# Nanobody substitutions at the surface of a LytTR domain

An aspartate on a strand, just past a short loop, stood out in the binding site on this target, a LytTR family DNA-binding domain-containing protein from Bacillaceae. The binder was a 119-residue nanobody, numbered here sequentially along its chain.

Target sequence: MLKIEDIYFVYSQGAKVYFQTDENEYESKRKLYELEELLEKDFVRLNKSTLVNVSKISSMRMEKMGIMQILMDNDTTAHASRIYLKGLKKRLGIGRYT

Starting nanobody: QVQLQESGGGLVQAGGSLRLSCAASGSVTDISTMGWYRQAPGKLRELVAAITIRGRITYADSVKGRFTISRDNAKNTVYLQMNSLKAEDTAVYYCNAKIRLVGSKDDYWGQGTQVTVSS

A model of the two together, with the target as the first chain:
């Protein structure tokens, strides 16, 4: 049984959606937008294909071109695209929101 | 792709010291972990030391207290200071870089540098 606290990312690749844990990946039958709604308390969207578990974020670093590198507590890297940064920062309680 | 270039190997007497360096080039932005593995003739490749971009360090028990790993994130370079060398440290030392991303993980390896400890 897969627990929410074990999931680092939910992502789409090809026509399929996956839960990524520390060591394994599990396919979901739900679409990414459905999981975004169902998991809204624990996850936030980073880009068109990826949701991140906010409790597992270690740090963030701005990269060139307005892309944010997201470093997880297991050293996995993800990238947030510019249009999702405001929502991500609001969810994490950092920076000013306008 | 990541390219790794090791340097600093050589011949040293037991009790001596060597410092290895490994510089990463290419697509280095997402390198999370760099480290050193070694392989002696007839043996499997084994972890020696690893350091994450956040500075978390792991050592093999056989080298703990004698070897020190460090990392210059701005240069994407990892170093291994090897002190109190023993004959059993003789091996080819390989630099490793790990990239872990959403939906993928990759390991990159250098060509290796020989360390030989004579008695």
């Amino acid at each position: 049984m897969l627990k929410i606290e074990d999931i680092y990312f939910v992502y789409s690749q090809g026509a399929k959606v996956y839960f990524q844990t520390d060591e394994n990946e599990y396919e979901s039958k739900r679409k990414l937008y459905e999981l975004e709604e169902l998991l809204e308390k624990d996850f936030v969207r980073l880009n068109k294909s990826t949701l991140v578990n906010v409790s597992k974020i270690s740090s963030m670093r701005m990269e060139k071109m307005g892309i944010m590198q997201i470093l997880m507590d297991n050293d996995t890297t993800a990238h947030a695209s510019r249009i999702y940064l405001k929502g991500l920062k609001k969810r994490l309680g950092i920076g000013r929101y306008t | 792709q990541v390219q790794l270039q090791e340097s600093g190997g050589g011949l040293v007497q037991a009790g001596g010291s060597l410092r290895l360096s490994c510089a990463a080039s290419g697509s280095v932005t997402d390198i999370s972990t760099m480290g050193w593995y070694r392989q002696a003739p007839g043996k499997l490749r084994e972890l020696v030391a690893a350091i994450t971009i956040r500075g978390r360090i792991t050592y093999a028990d056989s080298v703990k207290g004698r070897f020190t790993i460090s990392r210059d994130n701005a240069k994407n370079t990892v170093y291994l200071q090897m002190n109190s060398l023993k004959a059993e440290d003789t091996a080819v030392y390989y630099c490793n870089a790990k990239i872990r991303l959403v939906g993928s993980k990759d390991d990159y390896w250098g060509q290796g540098t020989q360390v030989t400890v004579s008695s």

That aspartate, target Asp75, initially met binder Ser32 in CDR1 and Thr52, Arg54 and Arg56 in CDR2. CDR3 ran alongside target Thr77 and reached a largely hydrophobic patch formed by target Phe9, Tyr11, Thr50 and Ala78. All structures and binding effects described here were computed, not measured.

Each variant was built on and compared with the best design so far, called the working design. Substitutions always refer to the binder.

## 1. D30N, R56N and S104T

Binder Asp30 hydrogen-bonded to target Gln69 and His79 near the like-charged Glu63. Arg56 formed a salt bridge with target Asp75, and Ser104 grazed target Glu25. The variant was predicted to bind worse and was set aside.

Asn30 made only faint contacts, and Asn56 and Thr104 none that persisted. Losing the salt bridge and hydrogen bonds probably outweighed any relief from charge repulsion.

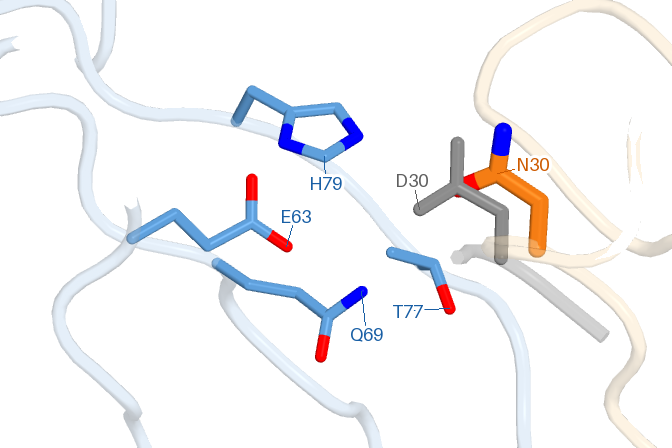
D30N is shown near Glu63, Gln69, Thr77 and His79, with the old side chain gray, the new one orange and target residues blue. In every panel, a dashed line is a polar contact in that particular model; the text follows the consensus of the predictions, so the two can differ.

## 2. D30E and S32N

These CDR1 substitutions replaced Asp30, the partner of target Gln69 and His79, and Ser32, which rested against target Asp75. Predicted affinity was lower, so the starting design stayed.

Asn32 hydrogen-bonded to target Thr77 and the Asp75 backbone, but Glu30 only brushed Gln69. The longer acid may have kept an unhelpful charge while losing aspartate's hydrogen bonds.

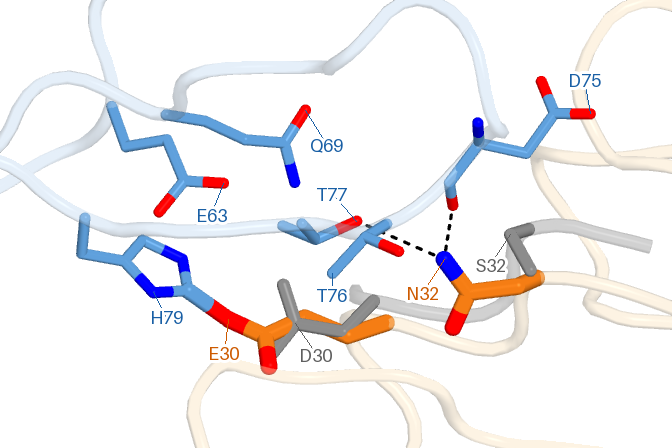
D30E and S32N are shown with target Glu63, Gln69, Asp75, Thr77 and His79.

## 3. R100L and L101H

In CDR3, Arg100 lay against target Thr76 and paired its backbone with that of Thr77. Leu101 contacted target Thr77 and made a backbone hydrogen bond to Gln20. The variant scored below the working design and was dropped.

Leu100 kept the backbone pairing, while His101 and the Val102 backbone gained hydrogen bonds to target Thr77. Position 101 lost its bond to Gln20, but the contacts do not clearly explain the decline.

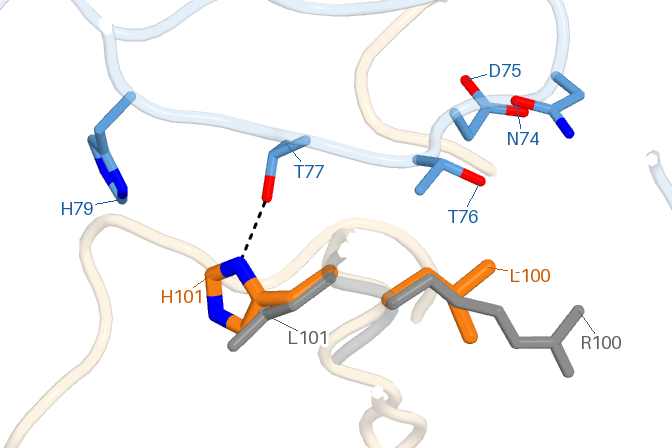
R100L and L101H appear beside target Asp75, Thr76, Thr77 and His79.

## 4. D30L, V102N and G103N

Besides replacing Asp30 near target Gln69 and His79, this variant changed Val102, which occupied the target's Phe9/Tyr11 patch, and Gly103, whose backbone bonded to target Gln20. The combination was computed to be strongly unfavorable and was discarded.

No reliable binding arrangement emerged. A polar amide may suit the patch poorly, and glycine's replacement may have crowded the loop.

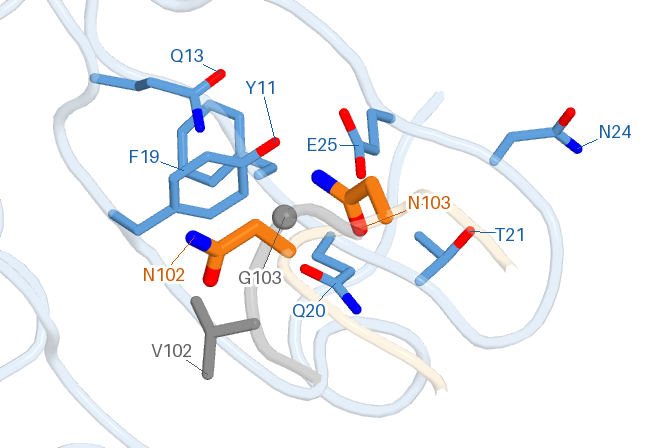
V102N and G103N are overlaid on the earlier pose near target Tyr11, Gln13, Gln20 and Glu25.

## 5. R54N, V102L and G103S

Arg54 in CDR2 formed a salt bridge with target Asp75, lay on Leu71, and hydrogen-bonded to Ser58 and the Asp73 backbone. Val102 covered the patch, and Gly103 bonded to target Gln20. This variant was predicted to bind far worse and was not kept.

Its placement was uncertain. Asparagine lacks arginine's reach and charge, although either CDR3 substitution could also have been responsible.

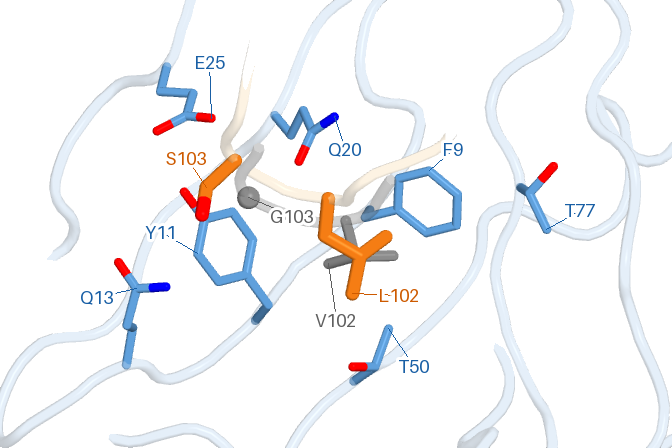
V102L and G103S are superimposed on the earlier pose with target Phe9, Tyr11, Gln20 and Thr50.

## 6. S32P, T52I and R100P

Binder Ser32 and Thr52 both rested on target Asp75, and Arg100 paired with the target Thr77 backbone. Predicted affinity was much lower, leaving the working design unchanged.

The complex could not be modelled with confidence. Proline has no backbone NH and may have disrupted the pairing, while isoleucine removed a hydroxyl beside the target's carboxylate.

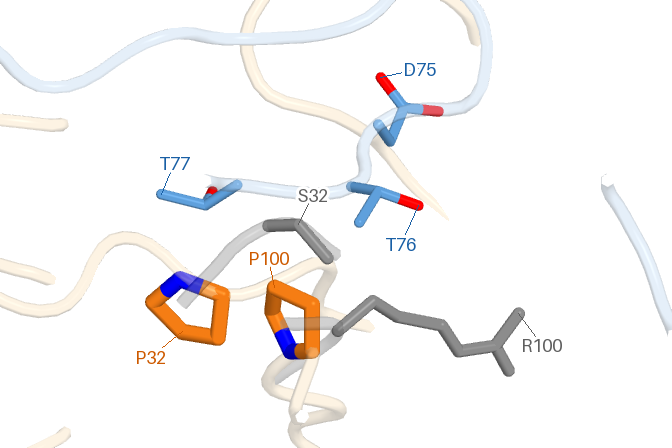
R100P and S32P are laid onto the earlier pose beside target Asp75, Thr76 and Thr77.

## 7. S32A and G103L

Ser32 touched target Asp75, and the Gly103 backbone hydrogen-bonded to target Gln20. The variant scored far below the working design and was rejected.

No dependable pose was found. Alanine removes only a hydroxyl, whereas leucine adds bulk and restricts the backbone, making G103L the likelier, though unproven, cause.

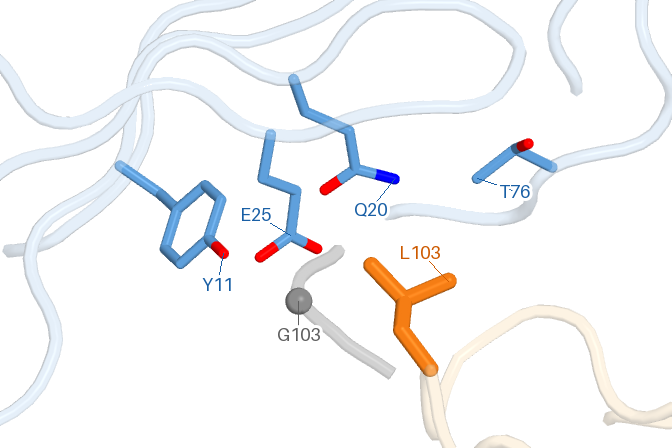
G103L is placed on the earlier pose among target Tyr11, Gln20, Glu25 and Thr76.

## 8. S32T, R54Y and V102I

Ser32 and Arg54 both met target Asp75, with Arg54 also reaching Ser58, Leu71 and Asp73; Val102 sat on the patch. These substitutions were computed to be highly unfavorable together and were abandoned.

The binding geometry was unresolved. Tyrosine cannot supply arginine's salt bridge, and the extra carbon at either other position may have fitted poorly.

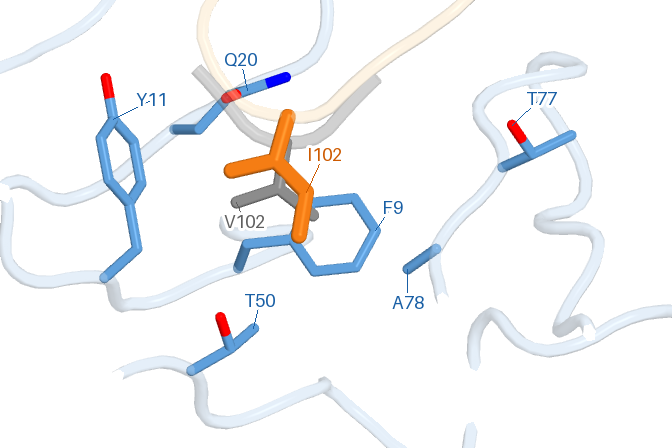
V102I is shown with target Phe9, Tyr11, Thr50 and Ala78.

## 9. S32R, T52N and R56S

All the replaced residues contacted target Asp75: Ser32 and Thr52 by packing, Arg56 through a salt bridge. The variant was predicted to bind worse and was not adopted.

Arg32 hydrogen-bonded to target Gln69 and Thr77 and lay against Leu71 and Asp75. However, Asn52 scarcely reached Asp75, Ser56 had no lasting contact, and binder Ile53 left Leu71. The new arginine apparently could not compensate for a loosened CDR2.

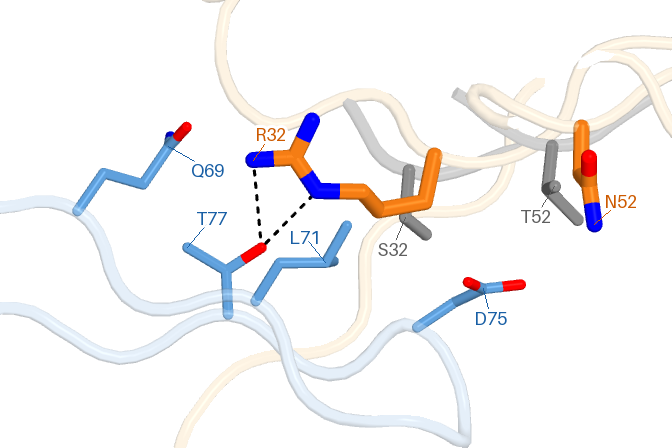
S32R and T52N are drawn with target Gln69, Leu71, Asp75 and Thr77.

## 10. T29S, I53V and L101G

Thr29 in CDR1 grazed target Arg61, Glu63 and Gln69, and Ile53 in CDR2 lay on target Leu71. Leu101 touched target Thr77 and bonded through its backbone to Gln20. Predicted affinity was higher, and this variant became the working design.

Ser29 made a backbone hydrogen bond to Gln69, Val53 still covered Leu71, and Gly101 retained the Gln20 bond. Smaller side chains may have let the loops settle better, though their individual contributions were not separated.

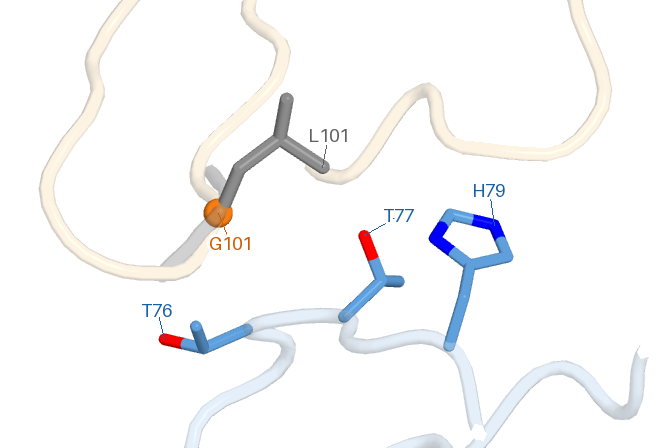
L101G is shown beside target Thr76, Thr77 and His79.

## 11. S32K and G103L

This variant replaced Ser32, next to target Asp75, and Gly103, a backbone partner of target Gln20. It was predicted to bind far worse than the new working design and was set aside.

No credible pose resulted, even though lysine could in principle pair with Asp75. The parallel with variant 7 suggested a problem with Leu103, but Ser32 had changed in both.

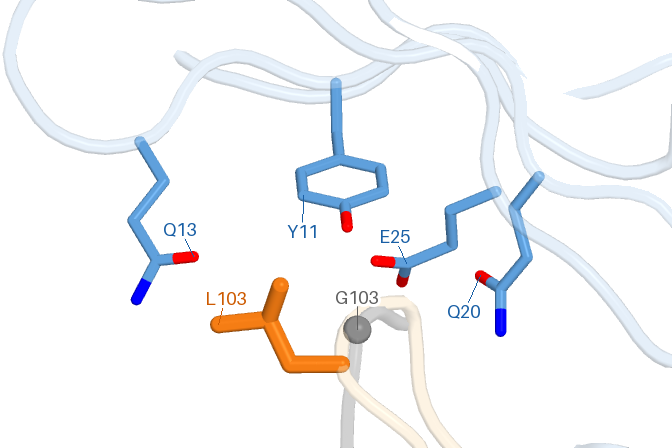
G103L appears with target Tyr11, Gln13, Gln20 and Glu25.

## 12. V28T and V102P

Val28 in CDR1 had no persistent target contact, while Val102 lay on target Phe9, Tyr11, Thr50 and Ala78. The variant scored above the working design and replaced it.

Pro102 covered the same patch, and Thr28 made no stable contact. Binder Gly103 gained a backbone hydrogen bond to target Gln13, while binder Arg100 lost a salt bridge and hydrogen bond to target Asp22 that the preceding design had made. Proline's compact ring probably preserved the packing while stiffening the loop in a suitable shape.

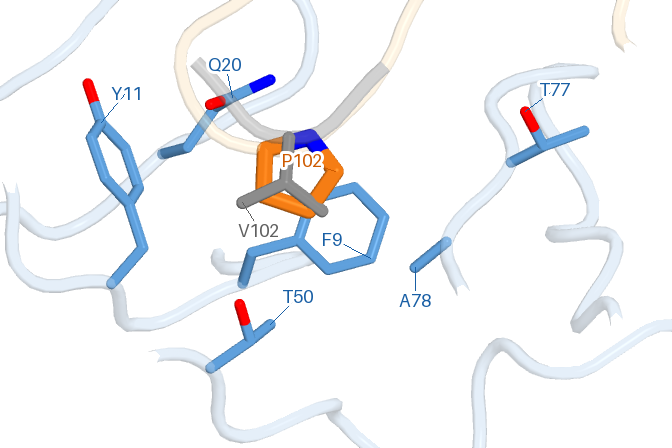
V102P is drawn against target Phe9, Tyr11, Thr50 and Ala78.

## 13. R56A, G101F and G103L

Arg56 formed a salt bridge with target Asp75. The Gly101 backbone bonded to target Gln20, and that of Gly103 to Gln13 and Gln20. The combination was computed to be strongly unfavorable and was dropped.

The nanobody shifted: Phe101 took over the patch, and Leu103 lay against target Gln20, Glu23 and Asn24. Ala56 had no steady partner, and CDR1 lost contacts with target Gln69 and Asp75. The bulky residues seemingly found room at the expense of the remaining interface.

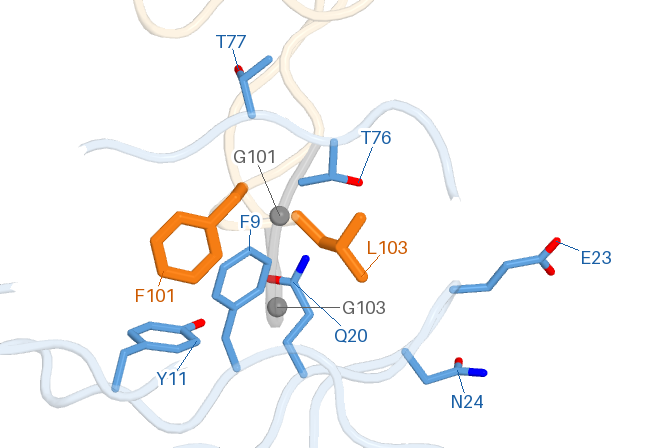
G103L and G101F are shown near target Phe9, Tyr11, Gln20, Glu23 and Asn24, with the old binder laid onto the new pose.

## 14. P102L and G103S

Pro102 filled the patch, and neighboring Gly103 hydrogen-bonded to target Gln13 and Gln20. Predicted affinity was far lower, so both residues were retained.

The model gave no trustworthy arrangement. The same pair of replacements had appeared in variant 5; here Arg54 was intact, suggesting that the CDR3 changes were damaging by themselves.

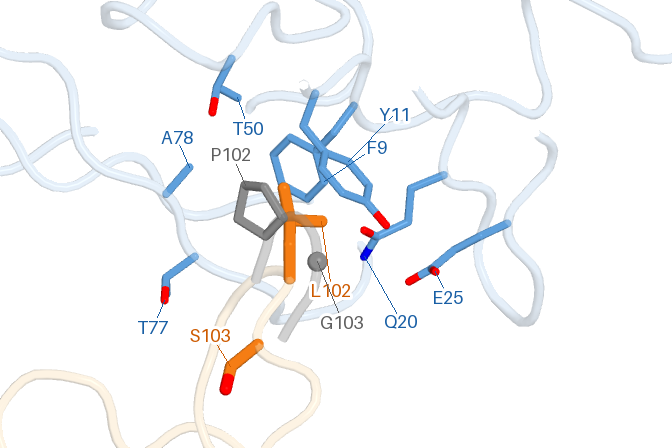
P102L and G103S are overlaid on the earlier pose with target Phe9, Tyr11, Gln20 and Thr50.

## 15. D30I and T33S

Asp30 still hydrogen-bonded to target Gln69 and His79 near Glu63, whereas Thr33, also in CDR1, had no lasting target contact. The pair was computed to be favorable and was carried forward.

Ile30 packed against target Gln69, Leu71 and Thr77, while Ser33 stayed out of steady contact. Binder Ser29 lost its bond to Gln69, and Ser32 its packing against Asp75. The gain probably came from trading a repelled charge for nonpolar packing, which asparagine and glutamate had not offered. Leucine had been tried only alongside CDR3 substitutions and could not be judged separately.

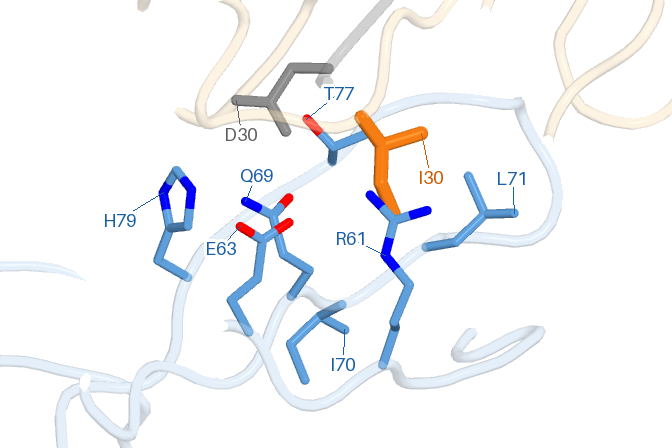
D30I is shown among target Glu63, Gln69, Leu71, Thr77 and His79.

## 16. S29A, I99V and P102T

Ser29 lightly touched target Gln69, Ile99 in CDR3 grazed target Thr77, and Pro102 occupied the patch. The variant scored far below the working design and was discarded.

Its pose could not be established. Because the other positions were peripheral, P102T was the likeliest cause: it removed the ring and brought a hydroxyl to a largely nonpolar surface.

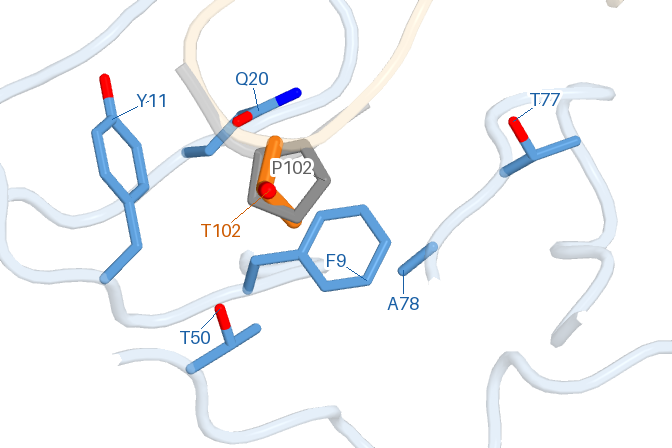
P102T appears with target Phe9, Tyr11, Thr50 and Ala78.

## 17. S32M and R54Y

Ser32 now hydrogen-bonded to the target Asp75 backbone. Arg54 lay across target Ser58, Leu71, Asp73 and Asp75, hydrogen-bonding to all but the leucine. The variant was predicted to bind much worse and was not kept.

No convincing complex was obtained. A rigid, uncharged tyrosine probably could not reproduce arginine's network, and methionine lacked serine's small polar side chain.

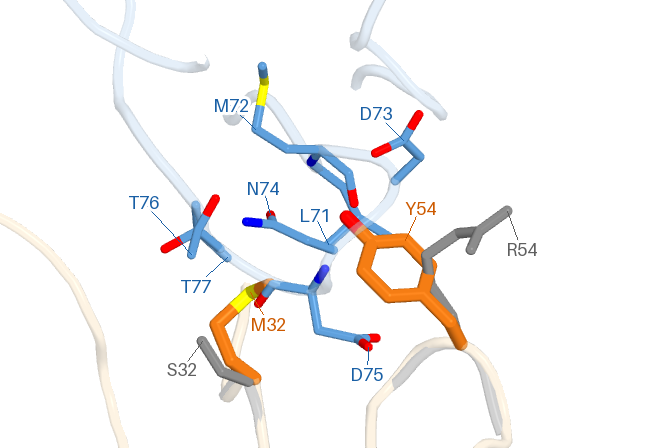
R54Y and S32M are superimposed on the earlier pose near target Leu71, Asp73, Asp75 and Thr77.

## 18. V53Y and G103F

Val53 rested on target Leu71 and Asp75, and Gly103 made backbone hydrogen bonds to target Gln13 and Gln20. Predicted affinity was much lower, and the working design stood.

Tyr53 kept the Leu71 contact and bonded through its backbone to Asp75. Phe103 packed against target Tyr11, Gln13 and Ser49 but lost glycine's hydrogen bonds, and binder Ile30 traded contact with target Thr77 for Arg61. Aromatic packing apparently did not repay these changes.

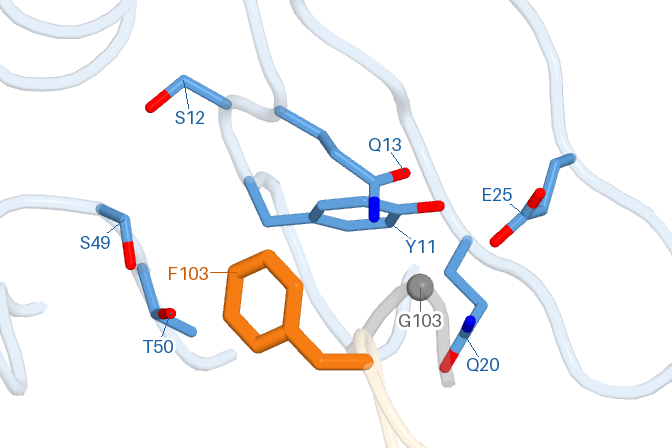
G103F is drawn with target Tyr11, Gln13, Gln20 and Ser49.

## The resulting design and the target's preferences

Variant 15 was the best overall, combining V28T, T29S, D30I, T33S, I53V, L101G and V102P. It was predicted to bind far better than the starting nanobody, with a confidently modelled interface.

Final nanobody: QVQLQESGGGLVQAGGSLRLSCAASGSTSIISSMGWYRQAPGKLRELVAAITVRGRITYADSVKGRFTISRDNAKNTVYLQMNSLKAEDTAVYYCNAKIRGPGSKDDYWGQGTQVTVSS

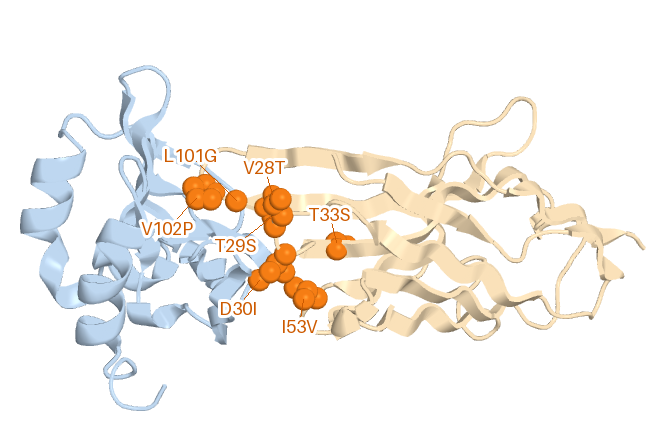
The final complex shows the target in pale blue, the binder in pale orange and side chains that differ from the start as orange spheres.

Every variant carried several substitutions, so preferences at single positions remain inferences. Around target Asp75, the predictions favor keeping binder Ser32 and Thr52 as small hydrogen-bonding residues, Arg56 for its salt bridge, and Arg54 for its reach to target Ser58 and Asp73. Near target Leu71, they favor aliphatic side chains, with isoleucine at binder position 30 and valine at 53.

In CDR3, the predictions favor backbone pairing between binder Arg100 and target Thr77, followed by Gly101, Pro102 and Gly103. Proline covers the target's Phe9/Tyr11 patch, while the glycines present their backbones to target Gln20 and, from position 103, Gln13. They argue against an acid at binder position 30, replacement of either CDR2 arginine, bulk at 101, and larger or polar residues at 102. Above all, they favor glycine at 103: every variant with a side chain there was predicted to bind far worse.